# Substitutions in a nanobody against the mannitol EIIA domain

The starting design is a nanobody that rests all three CDR loops on its target, the EIIA type-2 domain of the Escherichia coli mannitol-specific PTS EIICBA component.

Target: FKLGAENIFLGRKAATKEEAIRFAGEQLVKGGYVEPEYVQAMLDREKLTPTYLGESIAVPHGTVEAKDRVLKTGVVFCQYPEGVRFGEEEDDIARLVIGIAARNNEHIQVITSLTNALDDESVIERLAHTTSVDEVLELLAGR

Starting design: QVQLQESGGGLVQAGGSLRLSCTTSGFFRSIKDISWFRQAPGEEREFVGAITRVDGRTDYADSVKGRFTISRDNAKNTFYLQMNSLKTEDTAVYYCAALLVFSEGPPSSEDGDYWGQGTQVTVSS

A model of the two together, with the target as the first chain:
Amino acid sequence: FKLGAENIFLGRKAATKEEAIRFAGEQLVKGGYVEPEYVQAMLDREKLTPTYLGESIAVPHGTVEAKDRVLKTGVVFCQYPEGVRFGEEEDDIARLVIGIAARNNEHIQVITSLTNALDDESVIERLAHTTSVDEVLELLAGR
Amino acid sequence: QVQLQESGGGLVQAGGSLRLSCTTSGFFRSIKDISWFRQAPGEEREFVGAITRVDGRTDYADSVKGRFTISRDNAKNTFYLQMNSLKTEDTAVYYCAALLVFSEGPPSSEDGDYWGQGTQVTVSS
């Protein structure tokens, strides 16, 4: 899959993780990655266990039952500089909320592309505060 | 791809200690928790314990509580099983297994990419 400027949403604010997940799902719908029913599937998936990865990152995605609602593989990158609680602990705060749609077990491929860039705390800090879409593309593509 | 490799097994006398390592490669951040299992010859695979990657919470089988400790070193992408006060009944091949954030259930024995190859622990009397 490719990440383009049209999939990057900076400077967002949300009061709850559900608000952030819904936004990510709506952008996946608008981008043609998923059918509209996938948004609720993402909310349902989050109820099973949080998709918070630690280090300010959450990766909301739909349930296994909704895999047929995925039209093409892709992500939406949503930045929340002030944070959104995504985990079970008070300090489990996500500033990077990356909505994922994956076809045919491509989840591993998507994670590889993201985690190579997101393994460095300094990269995460830049991504959480940047106002430049080009910087996001450079950091995620540069590994 | 997540890949797991156990090491640190060997022969030890009863009452002794060993430390096993589970080194992860690839998608360390995608790991939700790591579980340790063991299998003696002719037996089914038995849960030993688990640790969550993010906050380090642990859970142990009753048979090993107080003797085994699971820990992690996120900087080295490695998880440890410290085995103390070993008994002959602890003799087994020990495996680590990963549950990924994208998984809705426990690791399947049929998914070899989420299980290590195993390391033999032999406890002699």

Numbering runs sequentially along each chain. CDR1 lies against the target helix carrying I111 and T115, CDR2 faces loops bearing L53, E88 and E89, and CDR3 reaches the surface around R45 and H61. All structures and binding effects here are predicted by computation, not measured.

Each variant is built on and compared with the reference, the best design so far.

## Variant 1: R29Y and F102L

Problem: Binder R29 forms salt bridges with target E55 and D119, while F102 nestles against target H61, I100, H107 and I111. What happens with tyrosine and leucine, respectively?

Solution: This variant is expected to be a much weaker binder. It cannot be placed reliably on the target, and neither substitution can be blamed alone.

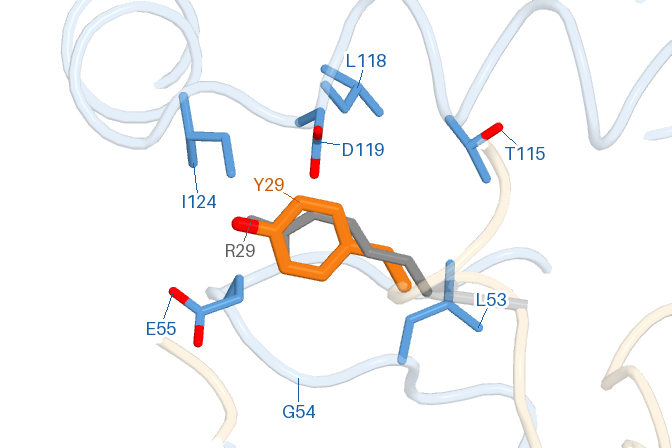
R29Y near target E55, T115 and D119, with the old side chain gray, the new one orange and target residues blue. Here and below, any dashes link polar atoms that lie close in one sampled model; the description keeps to bonds found in a majority of the models.

## Variant 2: F27M and R29H

Problem: Binder F27 touches target I108, and R29 pairs with E55 and D119. How do methionine and histidine compare?

Solution: Predicted binding is about the same, and the reference stays. The nanobody shifts, M27 finds no lasting partner, and H29 hydrogen-bonds to target T115 and N116, perhaps helping offset the lost salt bridges.

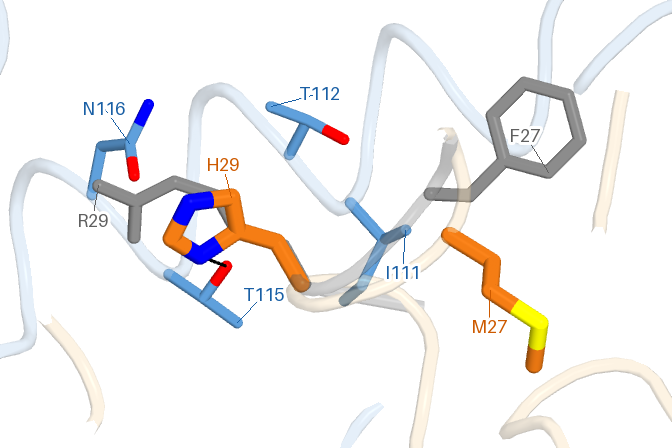
F27M and R29H near target T112, T115 and N116, with the old binder overlaid on the new pose.

## Variant 3: V101Y

Problem: Binder V101 sits against target T51, L53 and V59, its backbone hydrogen-bonded to R45. What does tyrosine do here?

Solution: A much weaker binder is expected. No dependable pose emerges, plausibly because the ring is too large for the space valine fills.

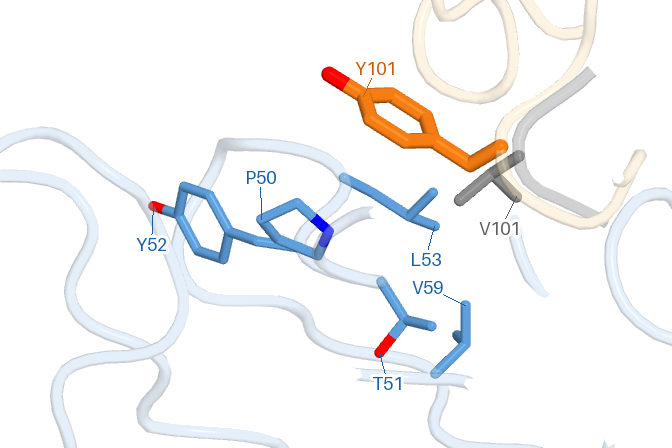
V101Y beside target T51, L53 and V59.

## Variant 4: V101L

Problem: What if binder V101, against target T51, L53 and V59, becomes leucine?

Solution: The result is expected to be a weaker binder, and its placement is uncertain. Leucine is also hydrophobic, so valine's compact, branched shape probably matters.

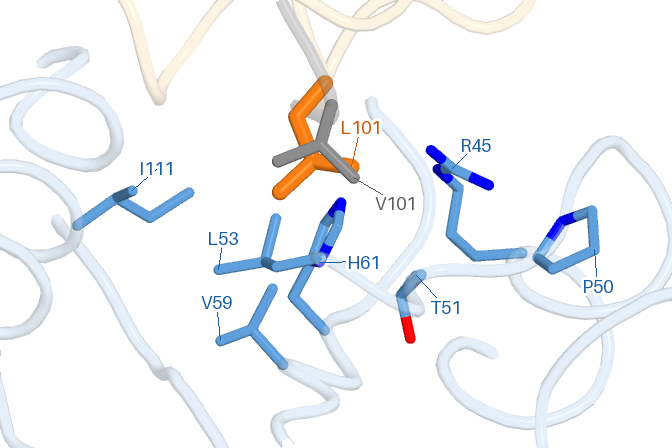
V101L among target R45, T51, L53 and V59.

## Variant 5: K32Y

Problem: Binder K32 hydrogen-bonds to target T49. How does tyrosine fare in its place?

Solution: It is expected to make a much weaker binder. With no trustworthy pose the cause is unclear, though a rigid ring may fit poorly where a flexible, positive side chain lay.

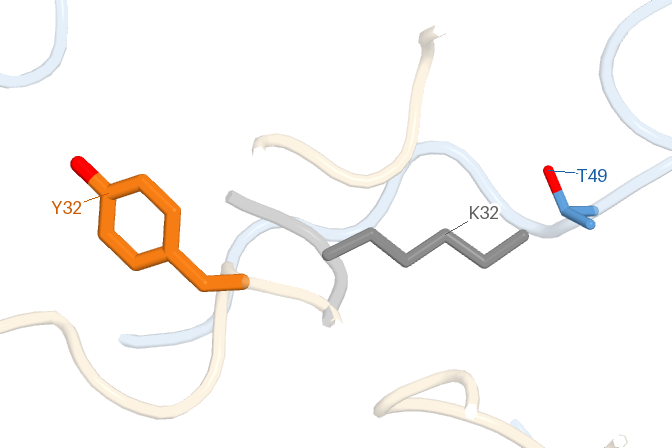
K32Y next to target T49.

## Variant 6: R29F

Problem: Besides its salt bridges, binder R29 touches target T115 and L118. What follows from phenylalanine?

Solution: This is expected to be a weaker binder. F29 touches only target E55, and its ring likely offers little in return for arginine's charge and hydrogen bonds.

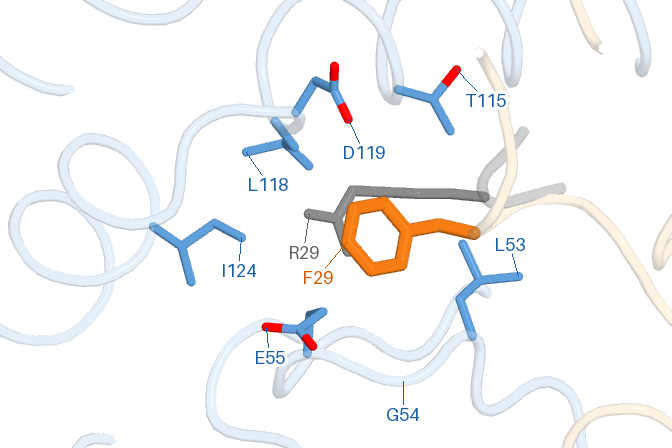
R29F near target E55, L118 and D119.

## Variant 7: R29N

Problem: Binder R29 spans target E55 and D119. How does short, polar asparagine compare?

Solution: The prediction is a weaker binder. In a shifted pose, N29 touches target T115 and hydrogen-bonds to N116, apparently too little to replace arginine's contacts.

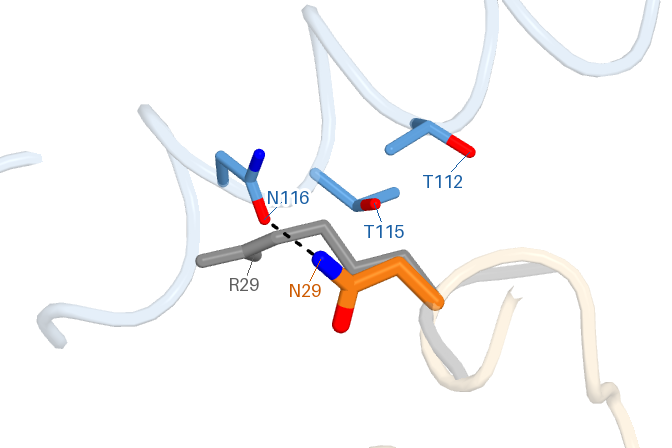
R29N near target T112, T115 and N116, with the old binder overlaid on the new pose.

## Variant 8: S30I

Problem: Binder S30 rests on target I111. What is the effect of isoleucine?

Solution: The variant is expected to be a much stronger binder and becomes the reference. I30 still meets I111, and its larger, nonpolar side chain probably covers that hydrophobic helix residue better than serine does.

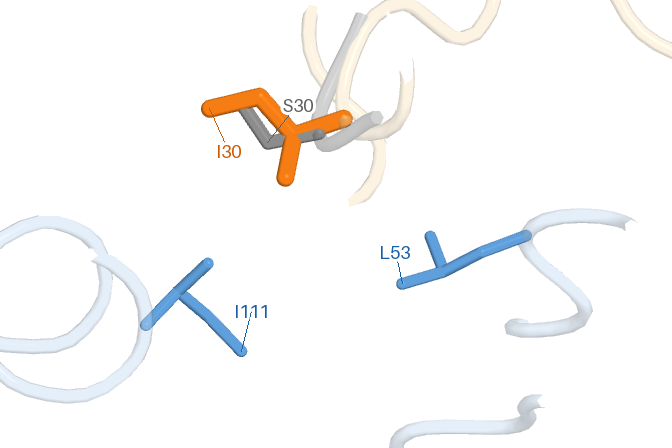
S30I beside target L53 and I111.

## Variant 9: D55S

Problem: Binder D55 lies near target E88, E89 and D92, all negative like itself. What does neutral serine change?

Solution: Expected binding is essentially unchanged, so D55 stays. S55 hydrogen-bonds to E88, but binder R29 loses its salt bridge to target D119, possibly cancelling any benefit.

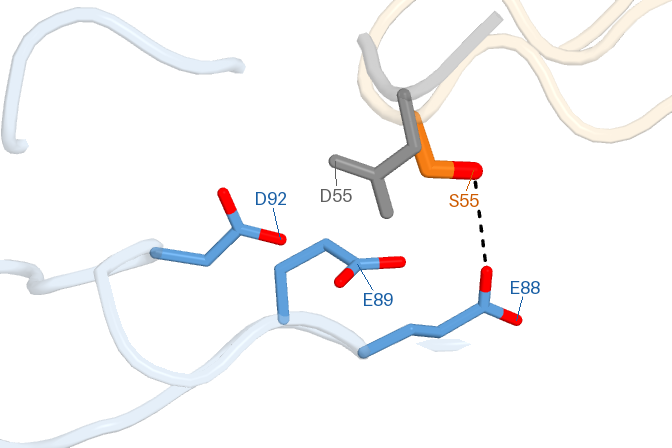
D55S facing target E88, E89 and D92.

## Variant 10: R29L

Problem: Binder R29 now touches target E55 and pairs with D119. How does leucine fare?

Solution: A weaker binder is expected. L29 lies against target L53 and T115, which in this setting seems not to repay the lost charge pairing.

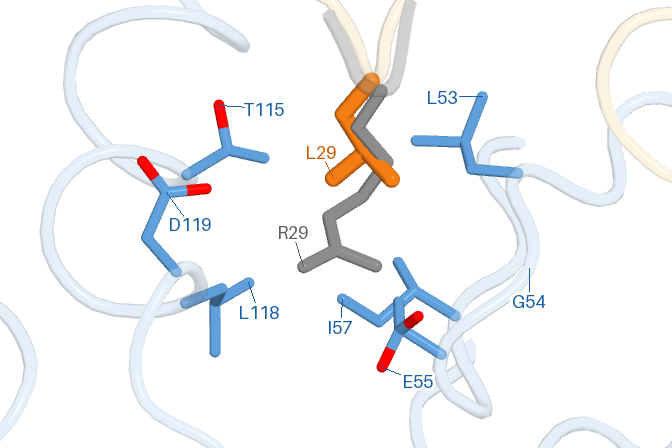
R29L near target L53, E55, T115 and D119.

## Variant 11: F102L and E104L

Problem: Binder F102 contacts target H61, H107, I108 and I111. Binder E104 lies along R45, L48 and T63 and hydrogen-bonds to the V64 backbone. What if both become leucine?

Solution: The pair is expected to give a much weaker binder, with no reliable pose. Losing the ring, the hydrogen bond or both could be responsible.

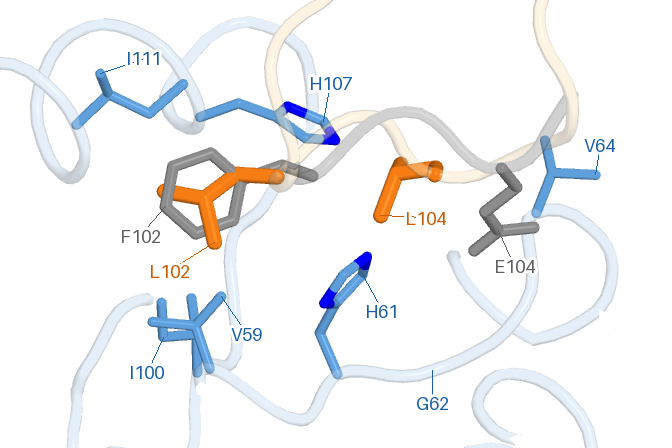
F102L and E104L near target H61, V64 and H107, with the old binder overlaid on the new pose.

## Variant 12: R53W and D55K

Problem: Binder R53 hydrogen-bonds to the backbone of target L53, and D55 touches target E89. What do tryptophan and lysine bring?

Solution: Together they are expected to make a weaker binder. K55 gains salt bridges to target D91 and D92, but W53 has no stable contact, a loss that may outweigh them.

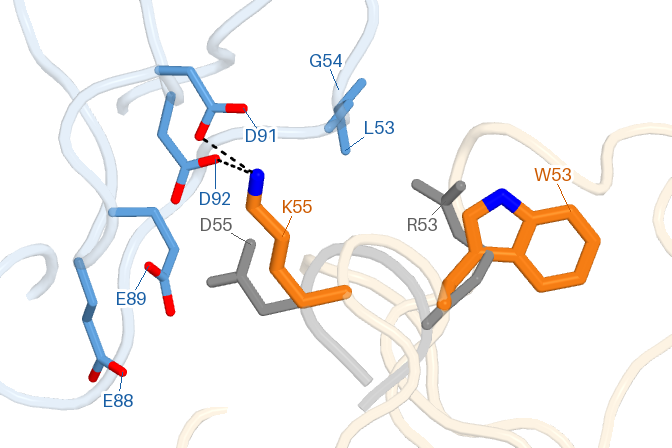
R53W and D55K near target L53, E89, D91 and D92.

## Variant 13: L100D

Problem: Binder L100, in CDR3, touches target I108. What happens with aspartate?

Solution: This variant is expected to be a stronger binder, and L100D joins S30I in the reference. D100 still touches I108, so the contacts do not explain the gain.

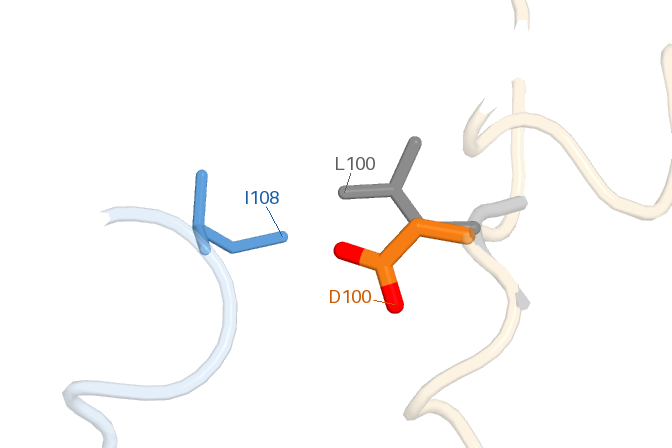
L100D beside target I108.

## Variant 14: R29L

Problem: With D100 present, binder R29 touches target L53 and pairs with E55 and D119. How does leucine compare here?

Solution: Predicted binding is about level, and the reference stays. L29 keeps only the L53 contact. Since the same substitution was unfavorable earlier, arginine's value seems to depend on the rest of the binder.

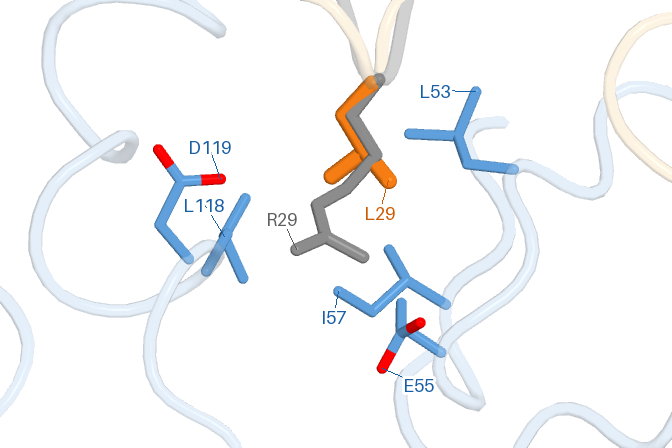
R29L near target L53, E55 and D119.

## Variant 15: R29L and K32R

Problem: Binder R29 pairs with target E55 and D119, while K32 leans on target T49. What comes of leucine at 29 with arginine at 32?

Solution: A slightly stronger binder is expected, and both substitutions enter the reference. L29 touches target L53 and T115, and R32 stays on T49. R29L alone was neutral on this reference, so K32R likely supplies the small edge, at least alongside L29.

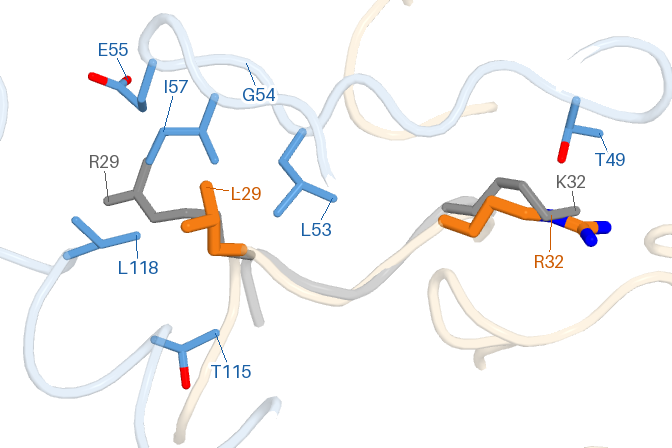
R29L and K32R near target T49, L53 and T115.

## Variant 16: D55H

Problem: Binder D55 sits close to acidic target E89 and D92. What does histidine do?

Solution: It is expected to bind about equally well and is not carried forward. H55 touches E89 and hydrogen-bonds to D92, but binder R32 and R57 lose some packing, which may even things out.

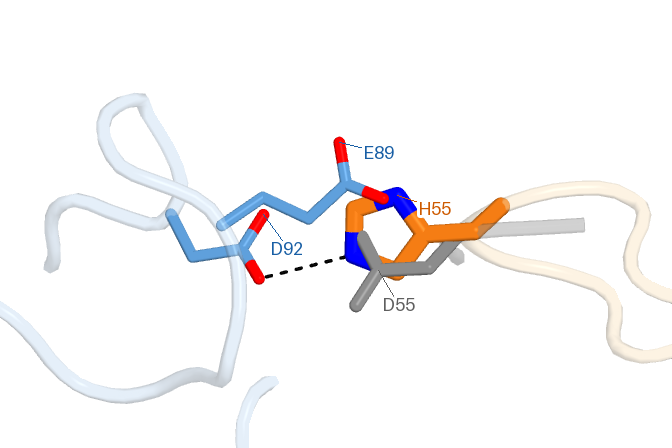
D55H facing target E89 and D92.

## Variant 17: R53W

Problem: Binder R53 hydrogen-bonds to the target backbone at L53. What does tryptophan do by itself?

Solution: The variant is expected to be a much weaker binder. W53 settles on no target residue, and binder R57 loses its salt bridge to target E89, suggesting that R53 helps hold CDR2 in place.

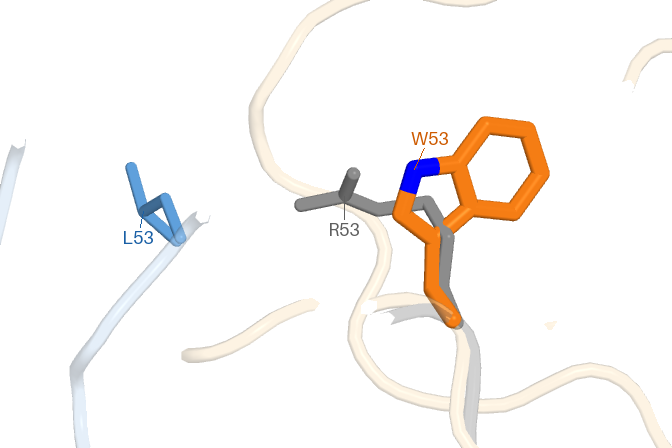
R53W beside target L53.

## Variant 18: D55Y and F102T

Problem: Binder D55 touches target E89, and F102 sits among target H61, I100, H107 and I111. How do tyrosine and threonine fare?

Solution: The expectation is a weaker binder. Y55 meets target P50, G87 and D92, while T102 reaches only H107 and I108. Lost aromatic packing at 102 is a plausible cause, though neither substitution is tested alone.

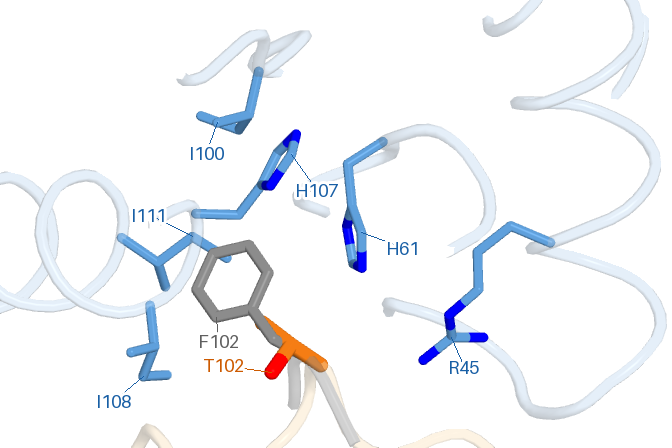
F102T among target H61, I100, H107 and I111.

## The final design

The best design overall is variant 15, which carries R29L, S30I, K32R and L100D. It is expected to be a much stronger binder than the start, and its interface is modelled with confidence.

Final sequence: QVQLQESGGGLVQAGGSLRLSCTTSGFFLIIRDISWFRQAPGEEREFVGAITRVDGRTDYADSVKGRFTISRDNAKNTFYLQMNSLKTEDTAVYYCAALDVFSEGPPSSEDGDYWGQGTQVTVSS

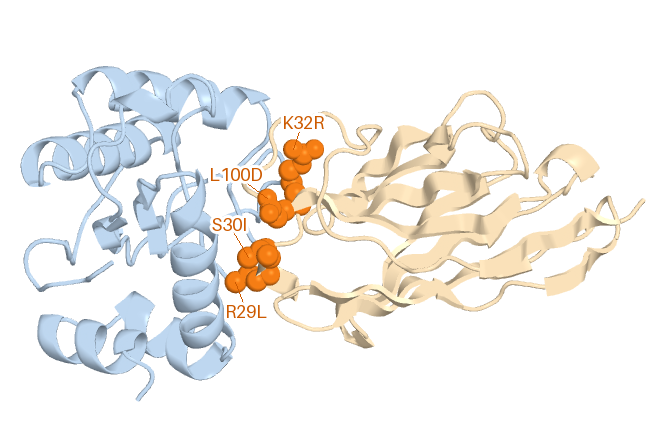
The final complex, with the target pale blue, the binder pale orange and side chains that differ from the start as orange spheres.

## What this target wants from a binder

In CDR1, the predictions favor a hydrophobic residue at 30 against target I111, the largest single gain, and lysine or arginine over tyrosine at 32 beside T49. Position 29 depends on context: arginine outperforms phenylalanine, asparagine and leucine early on, but leucine serves once D100 is present.

In CDR2, they favor R53 bonded to the target backbone and disfavor tryptophan there. Binder R57 pairs with target E88 and E89, though it is never varied. Removing the negative charge at 55 brings no clear predicted gain.

In CDR3, they favor aspartate over leucine at 100 and compact valine at 101, against target T51, L53 and V59, where larger side chains are best avoided. Aromatic F102 by target H61 and hydrogen-bonding E104 by V64 also appear worth keeping, although that evidence comes only from paired substitutions.